Designing a minibinder against a phage coil-containing protein

The surface covered by the binder is a patch of neighbouring helices, where aromatic and small aliphatic side chains lie among asparagines, a serine and a glutamate. It belongs to a coil-containing protein from an unclassified Caudoviricetes phage, and the sequence shown may be just one domain.

Target sequence: MSTEWNGEGLPPVDVKCEWIGGGVAHGDWGVVIVRAYSGGYAWIEKLHDNSMHTVRGPAFFRKLETPQQREERERLEAAYHLYSIAMIANEDEPKSFDHFSKHNYKSGWIAVVIETAYQKA

The starting design is a helical minibinder of 82 residues: MRLRRYLRGLGPEEKRAFLRALAPLRRATGRGESRWSEEQLLRIFRRAFEAWQADGVSAEEIVINMQPAAYYLAREARRRRR

Predicted structure:
Amino acid sequence: MSTEWNGEGLPPVDVKCEWIGGGVAHGDWGVVIVRAYSGGYAWIEKLHDNSMHTVRGPAFFRKLETPQQREERERLEAAYHLYSIAMIANEDEPKSFDHFSKHNYKSGWIAVVIETAYQKA
Amino acid sequence: MRLRRYLRGLGPEEKRAFLRALAPLRRATGRGESRWSEEQLLRIFRRAFEAWQADGVSAEEIVINMQPAAYYLAREARRRRR
Repeated sequence: MSTEWNGEGLPPVDVKCEWIGGGVAHGDWGVVIVRAYSGGYAWIEKLHDNSMHTVRGPAFFRKLETPQQREERERLEAAYHLYSIAMIANEDEPKSFDHFSKHNYKSGWIAVVIETAYQKA
Repeated sequence: MRLRRYLRGLGPEEKRAFLRALAPLRRATGRGESRWSEEQLLRIFRRAFEAWQADGVSAEEIVINMQPAAYYLAREARRRRR
């Protein structure tokens, strides 16, 4: 179970990933492992309660984040939120999150988030 | 780190940009209206300024981004004192 899926195509068998139906509440992403593919179905194990589930395509899987990757994404989201507030206060329209995440000025906003422990509400 | 010591390490344009961006927070700190000490503010904005410089963000763009953030953080601190 040490192999990590890169998010392209379908998840490999026996590798952790996230599935849109895998969480506690409906529509929440949760950690699953695909145990088999057969006849257009995926047999998945939901890790939060070890229940087994069958999924018929198209399946909505995504790459599992490490705790560090999740923290980095959360910091970037907080940085974007603070950036957006600042832009609006300066009577400017903030760029999209996708643009912000790829632009070099994100680095200073991330630094502010780290130093102040700012979190998106 | 004291402000004067840090400023001696900056070029003229960088020094001007940093001082312009930090001015609202320094005024709030001098009036006791900031949740942050001067040392904390210097650490925050030095880190941010250096990160932007390392990524090639122009001094003018840095000032444009820092001033609203500085103002927002100062107001946040005033609200929390109540």

Every structure and outcome here is a computed prediction, untested by experiment. Each round alters the baseline, the best binder so far, and substitutions carry forward only when they improve on it.

At the start, the binder relies mostly on its third helix. Its Trp52 lies against target Tyr105, Gly108 and Trp109, and its Arg47 forms a salt bridge with target Glu115.

Round 1 makes Asp55→Ala, and computed binding goes up. In helix 3, the aspartate hydrogen-bonds to target Ser107. Alanine gives up that bond but keeps the backbone hydrogen bond to target Asn104. Possibly, drawing a carboxylate out of water costs more here than its bond repays. Ala55 joins the baseline.

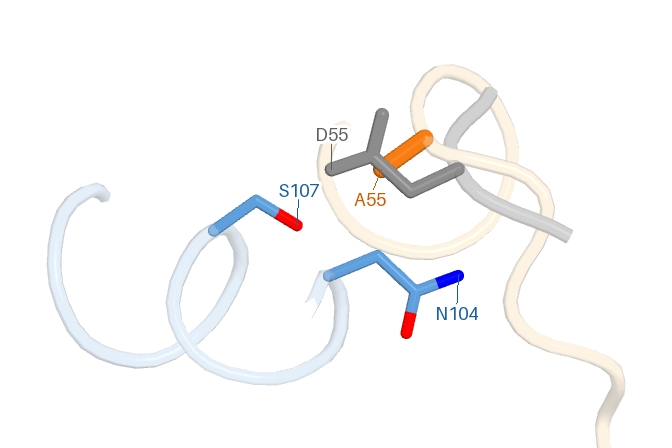
Asp55→Ala beside target Asn104 and Ser107, with the old side chain gray, the new one orange and target residues blue. Here and below, any dashes link polar atoms that lie close in one sampled model; some don't hold up in repeat predictions, and the text doesn't count them.

Round 2 combines Pro24→Lys/Trp36→Ser/Trp52→Gln, which is predicted to be severely damaging. In the baseline, Pro24 of helix 2 touches target Ala89, the loop residue Trp36 rests on target Thr116, and Trp52 both covers a nonpolar patch and hydrogen-bonds to the backbone of target Tyr105. The variant cannot be placed reliably on the target. Losing the large rings is a plausible cause, but no single substitution can be blamed.

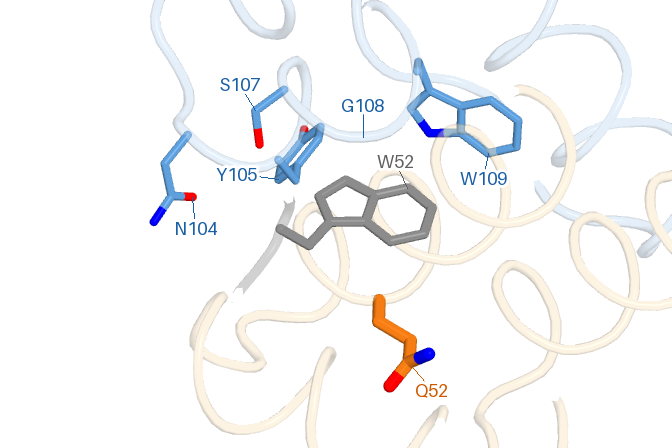
Trp52→Gln, overlaid on the earlier design's pose, with target Tyr105, Gly108 and Trp109.

In round 3, Ala48→Arg comes out far behind in the prediction. Ala48, in helix 3, sits against target Gly108, and with arginine there is no trustworthy model of the complex. Glycine opposite alanine lets helices approach closely, so a long, charged side chain probably has no room.

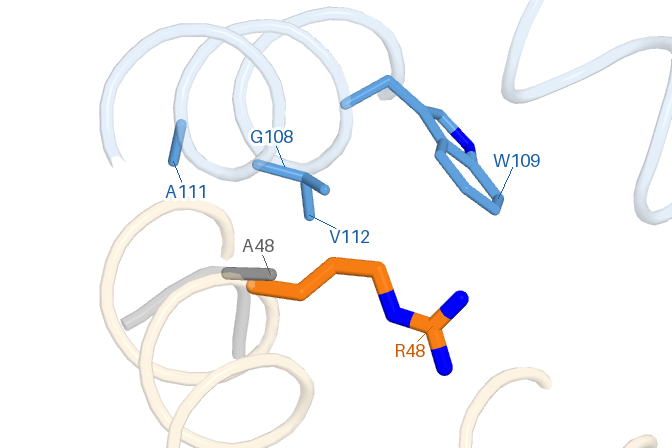
Ala48→Arg with target Gly108, Trp109, Ala111 and Val112.

Round 4 tries Ala55→Tyr, and the variant is expected to be a weaker binder. The backbone bond to target Asn104 remains, and the ring meets target Ser107. Binder Pro68 and Tyr71 also gain contact with target Ala86 and Asn90, respectively. These additions do not explain the decline, although alanine's lead over both aspartate and tyrosine suggests that a small side chain suits this position.

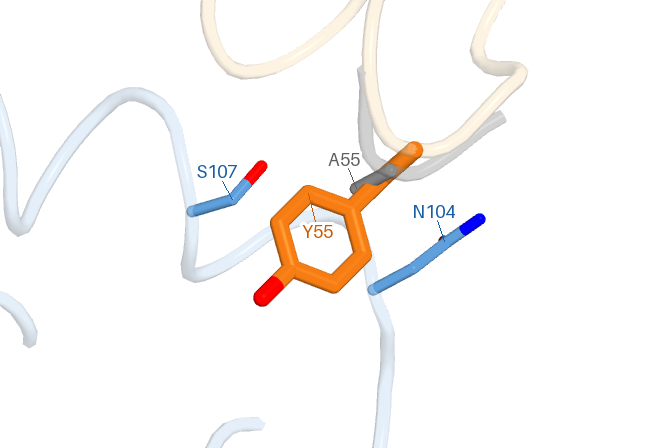
Ala55→Tyr next to target Asn104 and Ser107.

Leu3→Val, in round 5, is predicted to be neutral. Neither side chain at this helix 1 position stays in contact with the target, so the shortening has no obvious bearing on the interface.

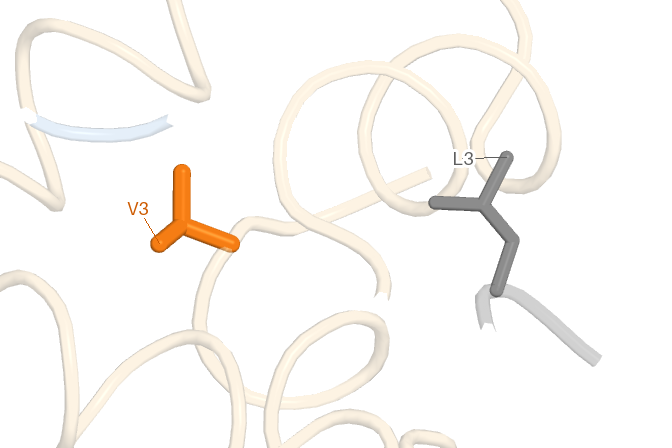
Leu3→Val, with the old binder overlaid on the new pose and no target residue near enough to draw.

Round 6 brings Pro24→Ile, which comes out ahead in the prediction. Proline touches target Ala89, whereas isoleucine has no lasting target contact, and the binder shifts its pose. Binder Leu25 leaves target Leu82, Ile85 and Ala86. Meanwhile, in the binder's helix 4, Glu61 reaches target Tyr105, and Asn65 lies against target Trp109 and hydrogen-bonds to it. Proline distorts helices, so replacing it may act indirectly, reshaping helix 2 and letting the binder settle differently. Ile24 is kept.

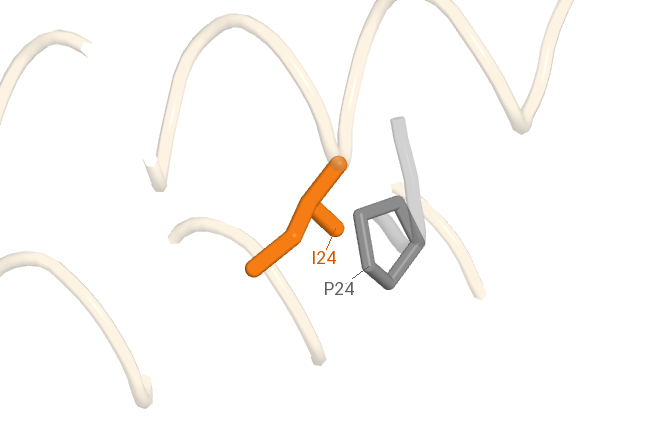
Pro24→Ile, with the old binder overlaid on the new pose and no target residue within drawing range.

With Gly56→Ala in round 7, computed binding holds about level. Either residue in this loop only grazes target Asn104. Binder Asn65 picks up contact with target Tyr105, to no evident benefit.

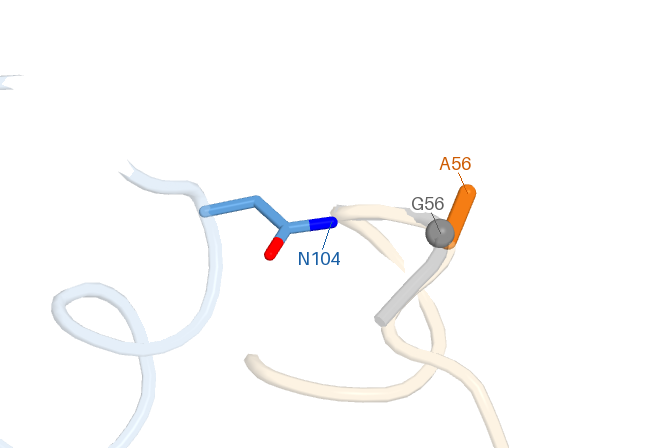
Gly56→Ala near target Asn104.

Round 8 tests Pro68→His, which is predicted to be deleterious. This helix 4 proline nestles among target Ala86, Met87, Asn90 and Trp109. Histidine keeps those neighbours and adds a hydrogen bond to target Asp92, but binder Gln67 loses its hydrogen bond to target Asn90. The compact, nonpolar proline ring may fit this hollow better than a larger, polar imidazole.

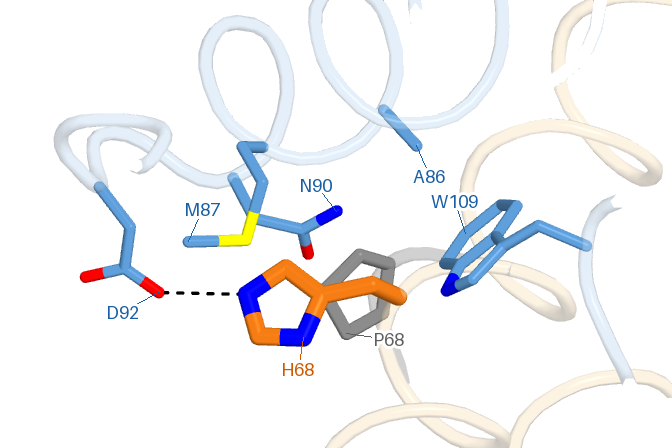
Pro68→His among target Ala86, Met87, Asn90, Asp92 and Trp109.

Round 9 makes Ala51→His, and computed binding goes down. Both residues, in helix 3, touch target Ser107 and bond to it through the backbone, and histidine also reaches target Ala111. No lost contact accounts for the result, though the extra bulk may hinder the close approach of the helices.

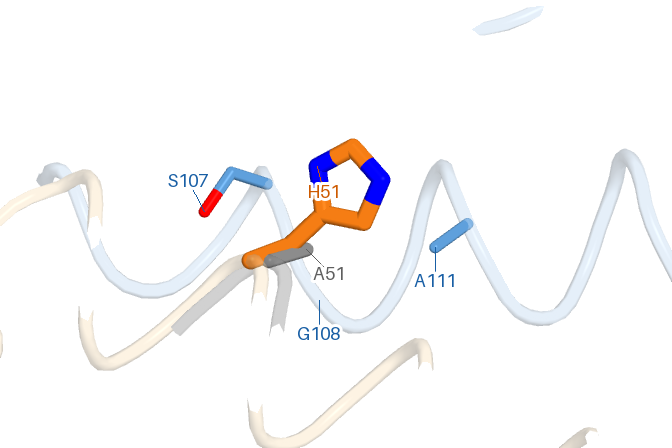
Ala51→His with target Ser107, Gly108 and Ala111.

In round 10, Arg43→Thr is predicted to be tolerated, without gain. The helix 3 arginine merely brushes target Glu115, and threonine makes no persistent contact, so there seems little to lose.

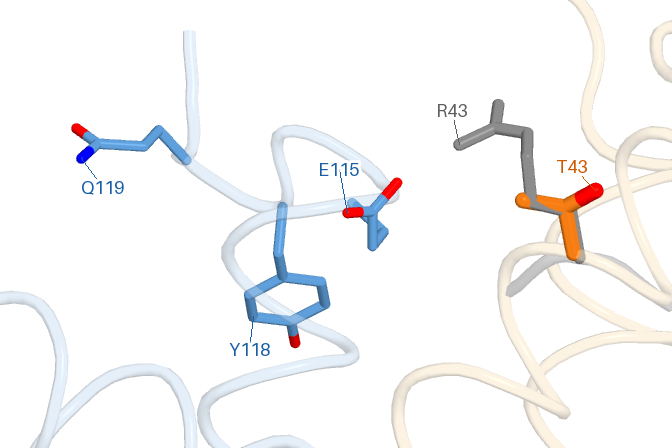
Arg43→Thr with target Glu115, Tyr118 and Gln119.

Round 11 tries Arg47→Glu, which comes out about even in the prediction. The salt bridge to target Glu115 gives way to neighbouring negative charges, yet the side chains still lie against each other. The salt bridge apparently contributes little, perhaps because water screens the charges.

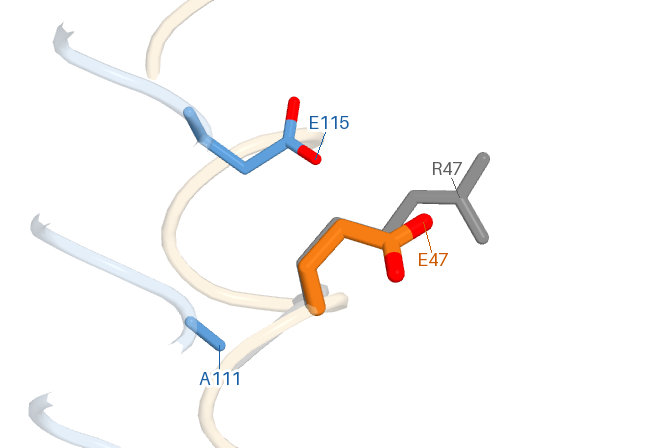
Arg47→Glu beside target Ala111 and Glu115.

Round 12 combines Arg47→Asp/Val57→Leu/Tyr71→Leu, giving what is expected to be a weaker binder. Asp47 puts a like charge by target Glu115, Leu57 keeps valine's contacts from the loop to target Asn104 and Tyr105, and position 71 in helix 4 still only skims target Asn90. Binder Ala55 gains contact with target Asn104, binder Asn65 replaces Glu61 against target Tyr105, and binder Gln67 loses its bond to target Asn90. Round 11 argues against charge reversal alone as the cause, but the substitutions cannot be separated.

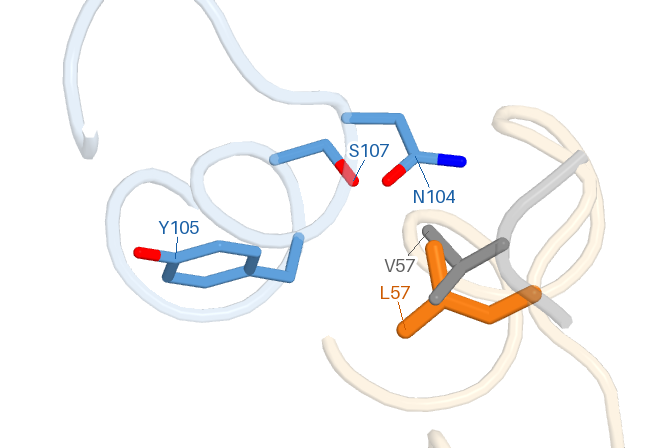
Val57→Leu with target Asn104, Tyr105 and Ser107.

Leu73→Met, in round 13, comes out behind in the prediction. The helix 4 leucine lies at the fringe of target Val112 and Thr116. Methionine meets Val112 more fully, and binder Asn65 gains target Tyr105, but the bond from binder Gln67 to target Asn90 disappears again. Its loss in rounds 8, 12 and 13 suggests that it matters, or at least marks a well-seated helix 4.

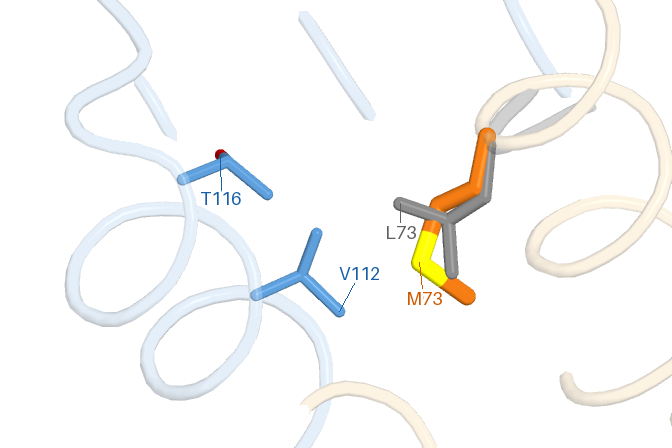
Leu73→Met near target Val112 and Thr116.

Round 14 makes Val57→Tyr, and computed binding drops sharply. Valine tucks against target Asn104 and Tyr105, while the tyrosine variant yields no dependable bound arrangement. A large aromatic ring probably exceeds the space beside this loop.

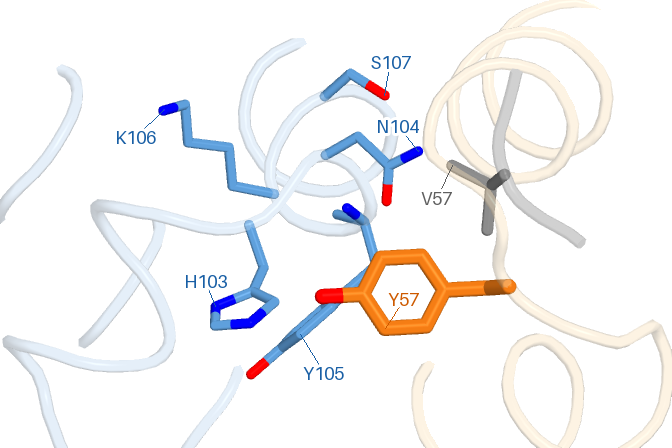
Val57→Tyr, overlaid on the earlier design's pose, with target His103 through Ser107.

In round 15, Ile44→Phe is predicted to be neutral. Both helix 3 side chains rest on target Glu115 and Thr116, and binder Tyr72 gains contact with target Val112. This end of the interface appears roomy enough for either hydrophobic shape.

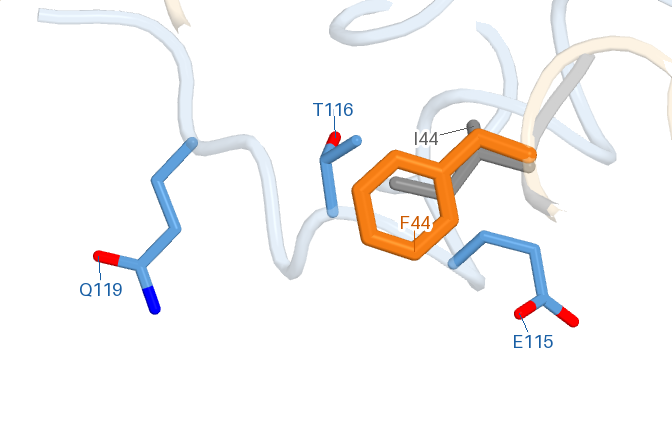
Ile44→Phe with target Glu115, Thr116 and Gln119.

Round 16 combines Arg46→Tyr/Tyr71→Lys/Arg75→Ile, which is predicted to be beneficial. Position 46, in helix 3, has no sustained target contact before or after. In helix 4, position 75 trades a glancing touch on target Ile85 for one on Ala89. Where Tyr71 hardly reaches target Asn90, Lys71 lies along it and forms a hydrogen bond, and binder Gln67 also settles against that asparagine. A flexible donor meeting an amide is an appealing explanation, but the credit belongs to the set, and all three enter the baseline.

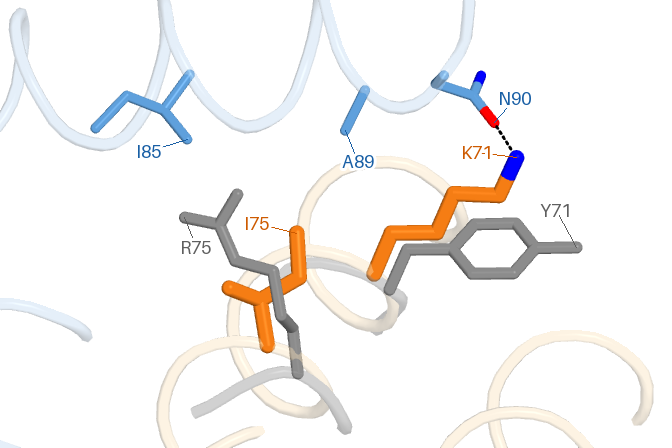
Tyr71→Lys/Arg75→Ile with target Ile85, Ala89 and Asn90.

The best design therefore carries Pro24→Ile/Arg46→Tyr/Asp55→Ala/Tyr71→Lys/Arg75→Ile. It is expected to be a far stronger binder than the start, and its interface is modelled with confidence.

Final sequence: MRLRRYLRGLGPEEKRAFLRALAILRRATGRGESRWSEEQLLRIFYRAFEAWQAAGVSAEEIVINMQPAAKYLAIEARRRRR

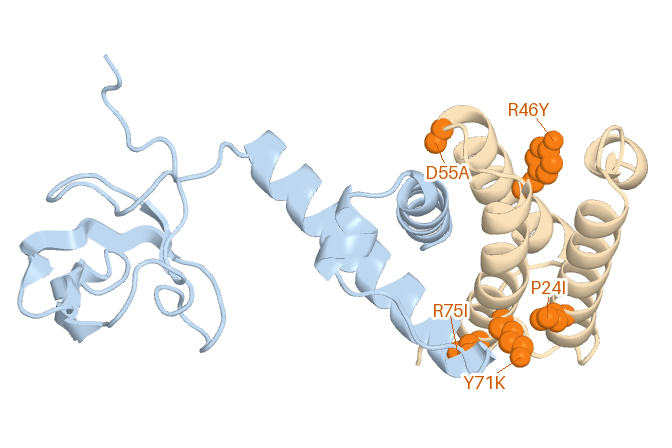
The whole final complex, with the target pale blue, the binder pale orange and side chains that differ from the start as orange spheres.

Against this target, the predictions favor a binder helix that runs close along target Asn104, Ser107 and Gly108, with small side chains at binder positions 48, 51 and 55 and a compact valine at 57. Binder Trp52 supplies a broad aromatic contact with target Tyr105 and Trp109, though it is never tested alone. Helix 4 completes the modelled interface, with Asn65 and a compact Pro68 against target Trp109, Tyr72 on target Leu82, Ala86 and Val112, and the hydrogen-bonding Gln67 and Lys71 at target Asn90. Away from the contacts, isoleucine is favored over proline at binder position 24.

The predictions leave freedom near target Glu115, where binder positions 43 and 47 need no positive charge and 44 accepts either hydrophobic residue tried. They disfavor bulky side chains at binder positions 48, 51, 55 and 57, and substitutions that add a local contact while giving up the hydrogen bond to target Asn90.